# Fitting a nanobody to a Pectobacterium DUF3168 protein

This site on a DUF3168 domain-containing protein from Pectobacterium poses a mixed chemical problem. Tyrosine and proline rings offer nonpolar surface, but they lie among acidic and polar groups that are costly to strip of water. A binder has to cover the rings while leaving the polar groups with partners.

Target sequence: MTETDIYPLISDLANGHVYPYIIPLNSEGEPAISPPWIVFSFVSQPSADVLCGPAETTSSVQFDVYAKTIAQAREISNEVIAALLPLAPGNQMLTHGHDSDTGLYRTTAELQFID

Starting nanobody (VHH): AVQLQASGGGFVQPGGSLRLSCAASGFTIDYLAMGWFRQAPGKEREFVSAIKGFFDTTYYADSVKGRFTISRDNSKNTVYLQMNSLRAEDTATYYCARSDGGAEYQVRSPSGVDVWGQGTQVTVSS

Structure prediction before any mutation:
Amino acid sequence: MTETDIYPLISDLANGHVYPYIIPLNSEGEPAISPPWIVFSFVSQPSADVLCGPAETTSSVQFDVYAKTIAQAREISNEVIAALLPLAPGNQMLTHGHDSDTGLYRTTAELQFID
Amino acid sequence: AVQLQASGGGFVQPGGSLRLSCAASGFTIDYLAMGWFRQAPGKEREFVSAIKGFFDTTYYADSVKGRFTISRDNSKNTVYLQMNSLRAEDTATYYCARSDGGAEYQVRSPSGVDVWGQGTQVTVSS
């Protein structure tokens, strides 16, 4: 599983501000887009040991939603999870916070996918 | 300052080809929603093509599908529009644009644009 499996499913969420790993930055190193936005990252892809046959790969993907309000961040995170249901995600964990560097609220969803 | 400079327009006969270039300055185009619009005299500005995202997803107006190809070169911070099989109805001022939002409906709309280039004239006539 790669970024090309995830992106098409969520690419229109958050006003289409969906990026792997890092958002676009201007020449001053500041966001080149307005909130809300989604950053997603493959944070681990361990393979299970098997005695014979192909190894099972589990992908943990983190979805960080940044928004001006926590309500918007939560709503968009729920839209992300719903849009990814066709990939049959396992174990999900939601974390909420406020990012002092951006002044934005953040909801982080970590989802697991078995390949 | 954020600027888009379109170039490569000109006079061409029907069936001919042109390649438009749009050089960006003051920001990097990498992964952003960039596009082309055009405006013929007496008409509203209309969508032509867009490219967006990490994977360069492309969109085209129905009137240009199969004839025009949008692309970009991030190392040159430049967006291109290759225009083939040109017709008289393609005559217009062509504007490079950066879209504020990246959803398909936003990139197709002039109201979704937050940065406009100065446009380059394309004239298709015998």

All structures and outcomes here are computed predictions, not experimental measurements. Residues are numbered sequentially along each chain, not by an antibody scheme.

At the start, the binder's CDR1 sets Y31 against target Y19 and L32 against target P24, while T28 hydrogen-bonds to the backbone of target L25. In CDR2, K52 forms a salt bridge with target D12, F54 rests on target P20, and F55 covers target E3, T4 and Y7. CDR3 meets target D12, N15 and H17.

Each design makes one swap in the baseline, meaning the best binder so far, and is compared with it.

## 1. L32M

The binder bearing L32M is predicted to stick to the target less well than the baseline. In CDR1, L32 lies against target P24, whereas the methionine variant cannot be placed with confidence. A branched leucine may fit the proline ring better than a longer, more flexible chain. L32 stays.

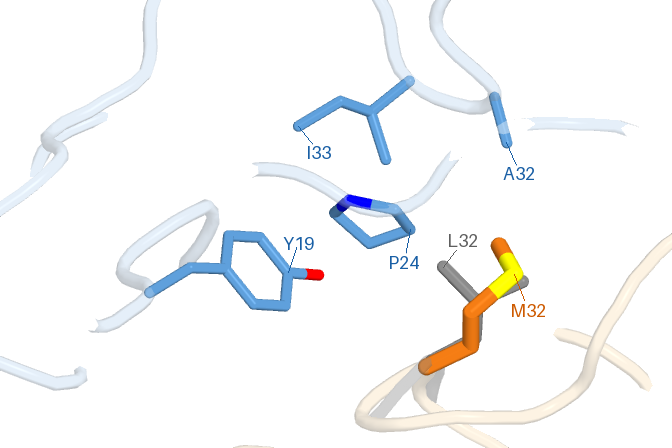
L32M near target Y19, P24, A32 and I33, with the old side chain gray, the new one orange and target residues blue. These views use one predicted model apiece and draw its polar contacts as dashes; the text goes by what most predictions agree on, which may be fewer bonds.

## 2. Q106E

Q106E probably makes a worse binder, according to the prediction. Q106 in CDR3 only grazes target N15, yet with glutamate the binding arrangement becomes uncertain. So light a contact explains little, though added negative charge may be unwelcome at an acidic site. Q106 is kept.

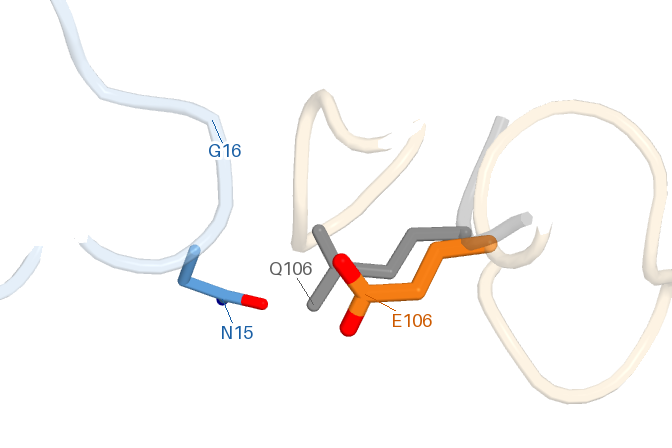
Q106E beside target N15 and G16.

## 3. G53I

The short version for G53I: weaker predicted binding. G53 in CDR2 just brushes target Y7, and the isoleucine variant has no reliable placement. A bulky, branched side chain may crowd the tyrosine or restrict a backbone shape that glycine allows. The swap is dropped.

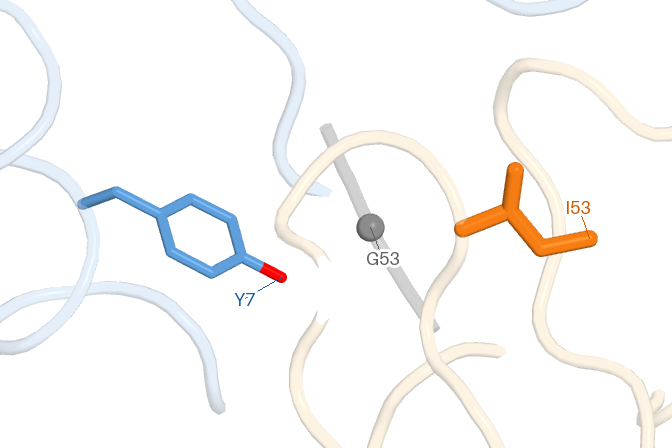
G53I near target Y7, with the variant laid onto the earlier design's pose.

## 4. G26N

Swapped into the baseline, G26N leaves predicted binding about the same. Neither residue keeps a lasting contact with the target from this CDR1 position. Elsewhere, the backbone of binder E104 gains a hydrogen bond to target D12, without evident benefit. The baseline keeps G26.

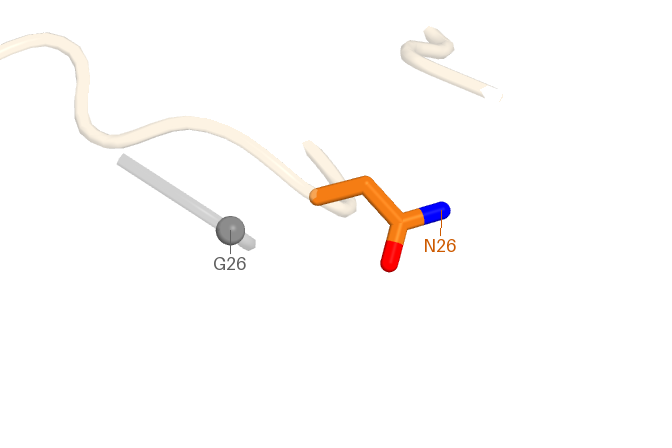
G26N, with no target residue close enough to be drawn.

## 5. G102N

The binder bearing G102N is expected to hold the target less well than the baseline. G102 in CDR3 makes a backbone-to-backbone hydrogen bond with target N15, and with asparagine no clear pose emerges. Such a bond needs the chains to approach closely, which may be easier without a side chain. G102 remains.

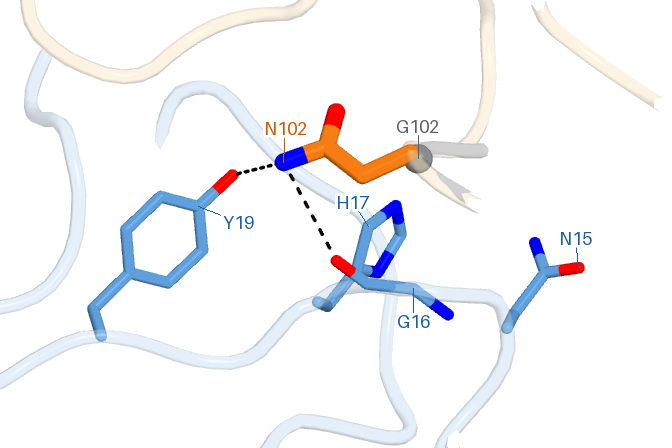
G102N with target N15, G16, H17 and Y19.

## 6. F55W

The prediction marks F55W as probably a worse binder. F55 in CDR2 lies across target E3, T4 and Y7, but the tryptophan variant's position is in doubt. Both side chains are aromatic, so the larger double ring may simply fit this helical surface poorly. F55 stays.

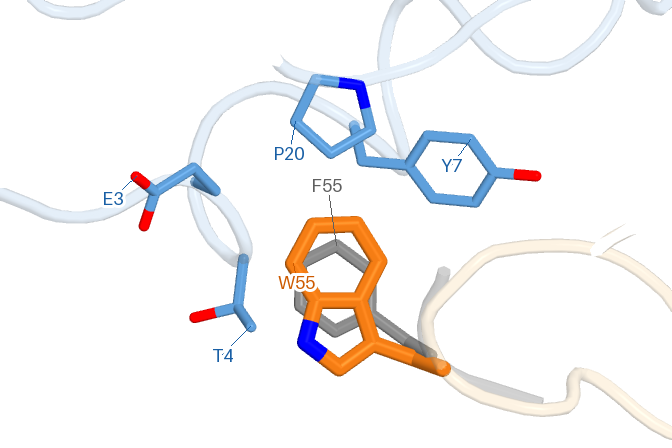
F55W with target E3, T4, Y7 and P20.

## 7. D100E

In short, D100E is predicted to bind better. This CDR3 residue hydrogen-bonds to target H17 through its own backbone both before and after, so the contacts do not explain the gain. Glutamate's extra methylene may let the same charge reach a more favorable spot. D100E joins the baseline.

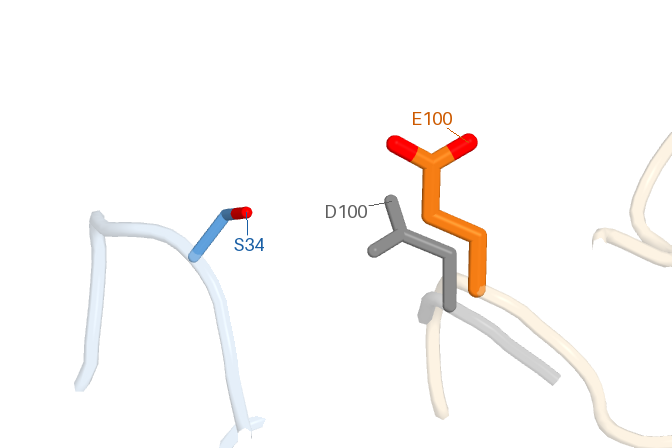
D100E near target S34.

## 8. A103G

Introduced into the baseline, A103G greatly impairs predicted binding. A103 in CDR3 sits against target D12, while the glycine variant finds no dependable pose. Removing the methyl group probably costs a close contact and may also loosen the loop. A103 is retained.

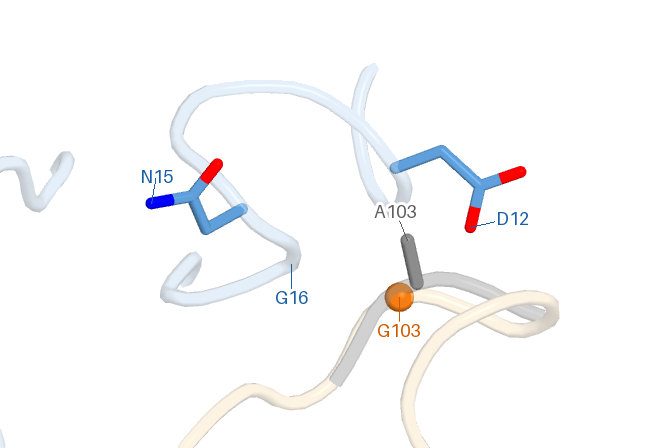
A103G with target D12, N15 and G16.

## 9. Y31S

The binder bearing Y31S is predicted to stick far better than the baseline. In the baseline, Y31 of CDR1 leans on target Y19 and hydrogen-bonds to it through the binder's backbone. Serine keeps both interactions, and binder F55 now also reaches target P20.

The large ring is thus unnecessary for these contacts, and removing it may let the neighboring loop settle more closely. Y31S is carried forward with D100E.

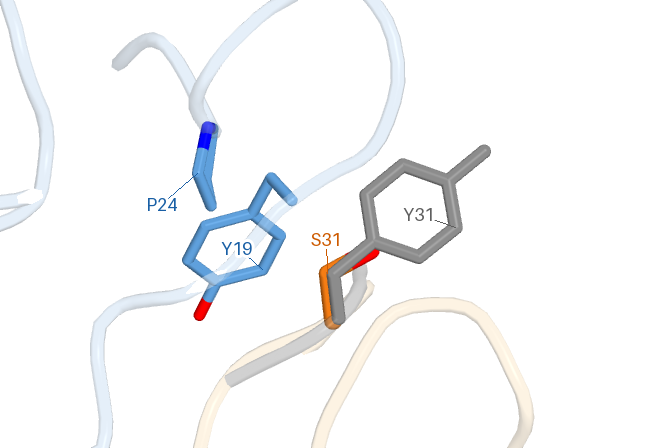
Y31S beside target Y19 and P24.

## 10. E100T

E100T comes out of the prediction as probably a much worse binder. The hydrogen bond from the CDR3 backbone to target H17 survives, so that contact cannot account for the drop. Threonine is shorter, neutral and branched close to the backbone, and any of these differences could matter. E100 stays.

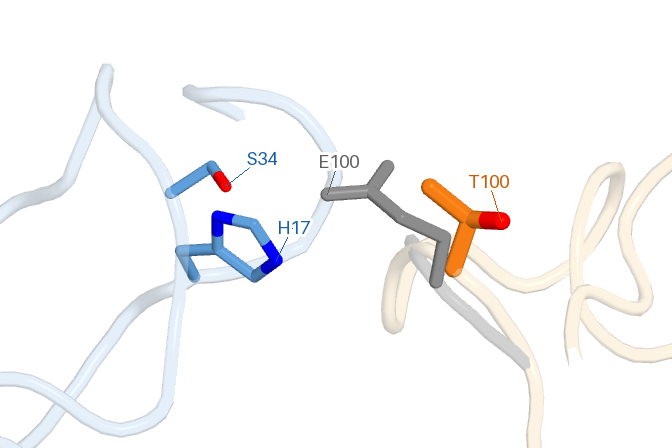
E100T with target H17 and S34.

## 11. F54Y

The short version for F54Y: binding is expected to weaken. Either ring at this CDR2 position rests on target P20, and binder Q106 even gains a hydrogen bond to target N15. The contacts leave the loss unexplained, though the added hydroxyl may be awkward to accommodate in a nonpolar contact. F54 is kept.

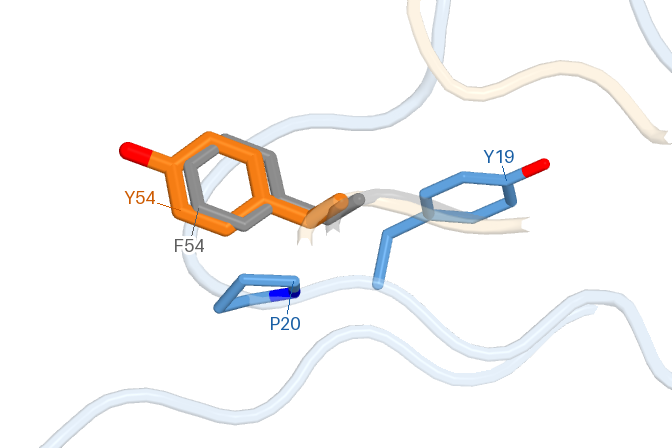
F54Y beside target Y19 and P20.

## 12. E100Q

Swapped into the baseline, E100Q sharply impairs modelled binding. Once again, the CDR3 backbone keeps its hydrogen bond to target H17. Glutamine has nearly glutamate's shape but lacks its charge, while aspartate has the charge but less reach. Together with threonine, these comparisons suggest that both length and negative charge count, although no salt bridge is seen. E100 remains.

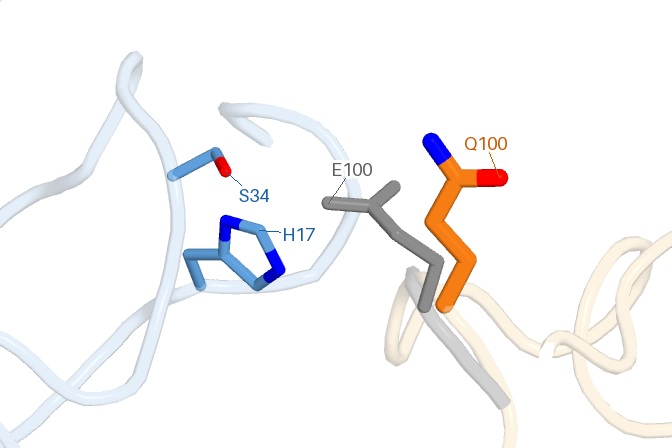
E100Q with target H17 and S34.

## 13. K52S

The binder bearing K52S is predicted to hold the target far less well than the baseline. K52 in CDR2 forms a salt bridge with target D12 and a hydrogen bond to the backbone of target S11. With serine, the complex has no trustworthy arrangement, plausibly because a short, neutral side chain cannot replace either link. The swap is discarded.

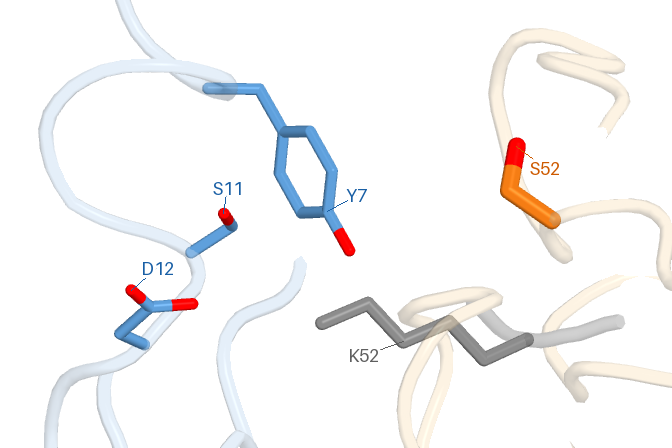
K52S with target Y7, S11 and D12.

## 14. K52N

K52N is computed to be, in all likelihood, a much worse binder. Lysine's links to target S11 and D12 give way to an uncertain pose. Asparagine can donate hydrogen bonds, as serine can, so polarity alone seems insufficient without lysine's reach and positive charge. K52 stays.

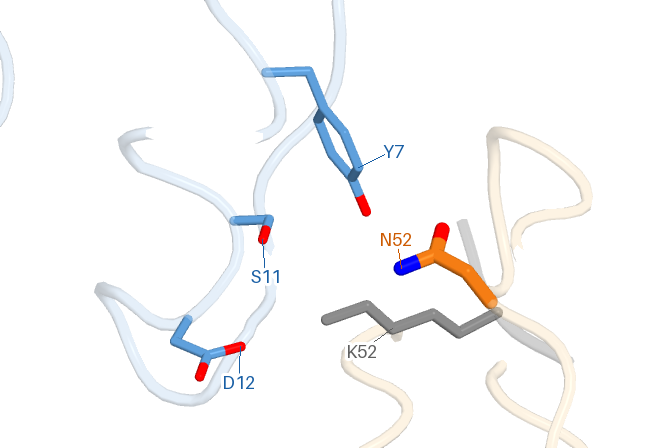
K52N near target Y7, S11 and D12, with the variant laid onto the earlier design's pose.

## 15. F54L

In brief, F54L gives far weaker predicted binding. Leucine still touches target P20, and binder E100 and Q106 gain hydrogen bonds to target N15, but the backbone of binder S31 loses its bond to target Y19. The smaller, nonplanar side chain may shift how the binder sits. As with F54Y, new hydrogen bonds need not mean a better interface. F54 is retained.

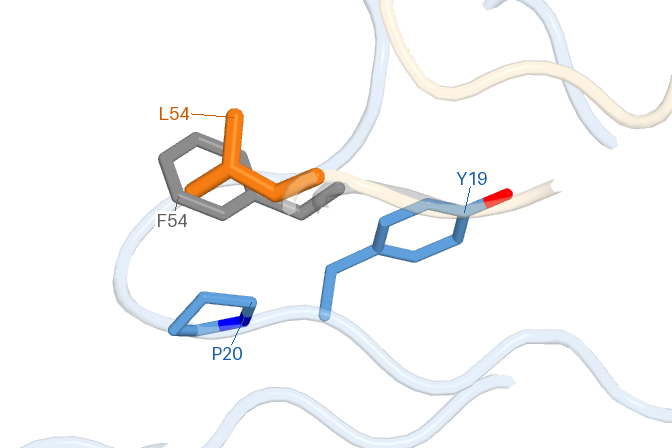
F54L beside target Y19 and P20.

## 16. F55R

Placed in the baseline, F55R severely impairs predicted binding. F55 spans target E3, T4, Y7 and P20, whereas the arginine variant cannot be positioned reliably. Arginine could in principle pair with target E3, but this result and that of F55W suggest that the patch prefers a compact nonpolar ring. F55 stays.

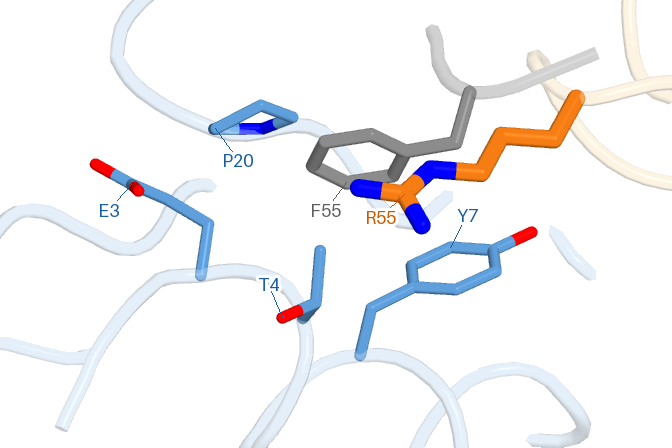
F55R with target E3, T4, Y7 and P20.

## What this target wants from a binder

The best design overall carries Y31S and D100E. It is predicted to bind far better than the starting nanobody, and its interface is modelled with confidence.

Final sequence: AVQLQASGGGFVQPGGSLRLSCAASGFTIDSLAMGWFRQAPGKEREFVSAIKGFFDTTYYADSVKGRFTISRDNSKNTVYLQMNSLRAEDTATYYCARSEGGAEYQVRSPSGVDVWGQGTQVTVSS

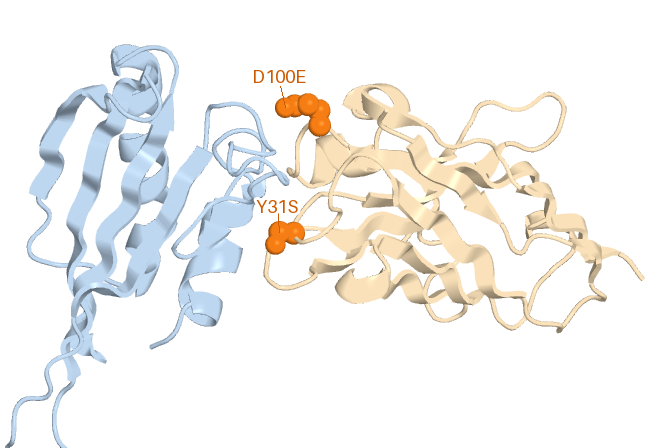
The whole final complex, with the target pale blue, the binder pale orange and the side chains changed by Y31S and D100E as orange spheres.

In CDR2, the predictions favor a long, positive K52 to meet target S11 and D12, and plain phenyl rings at F54 and F55 to cover target P20 and the helix bearing E3, T4 and Y7. In CDR1, they favor a small serine at position 31 against target Y19, with leucine at 32 against target P24.

In CDR3, they favor glutamate at position 100, apparently for both length and charge, although its bond to target H17 comes from the backbone. Binder G102 and a neutral Q106 suit target N15, and the methyl of A103 suits target D12. Binder E104 also bonds to D12 through its backbone but brings a like charge close to it, a tension that no swap here tests.

The predictions argue against short, neutral residues at binder position 52, loss of charge at 100, added charge at 106, bulk at 53 or 102, and glycine at 103. They also disfavor every replacement tried for L32, F54 and F55, even the chemically similar ones.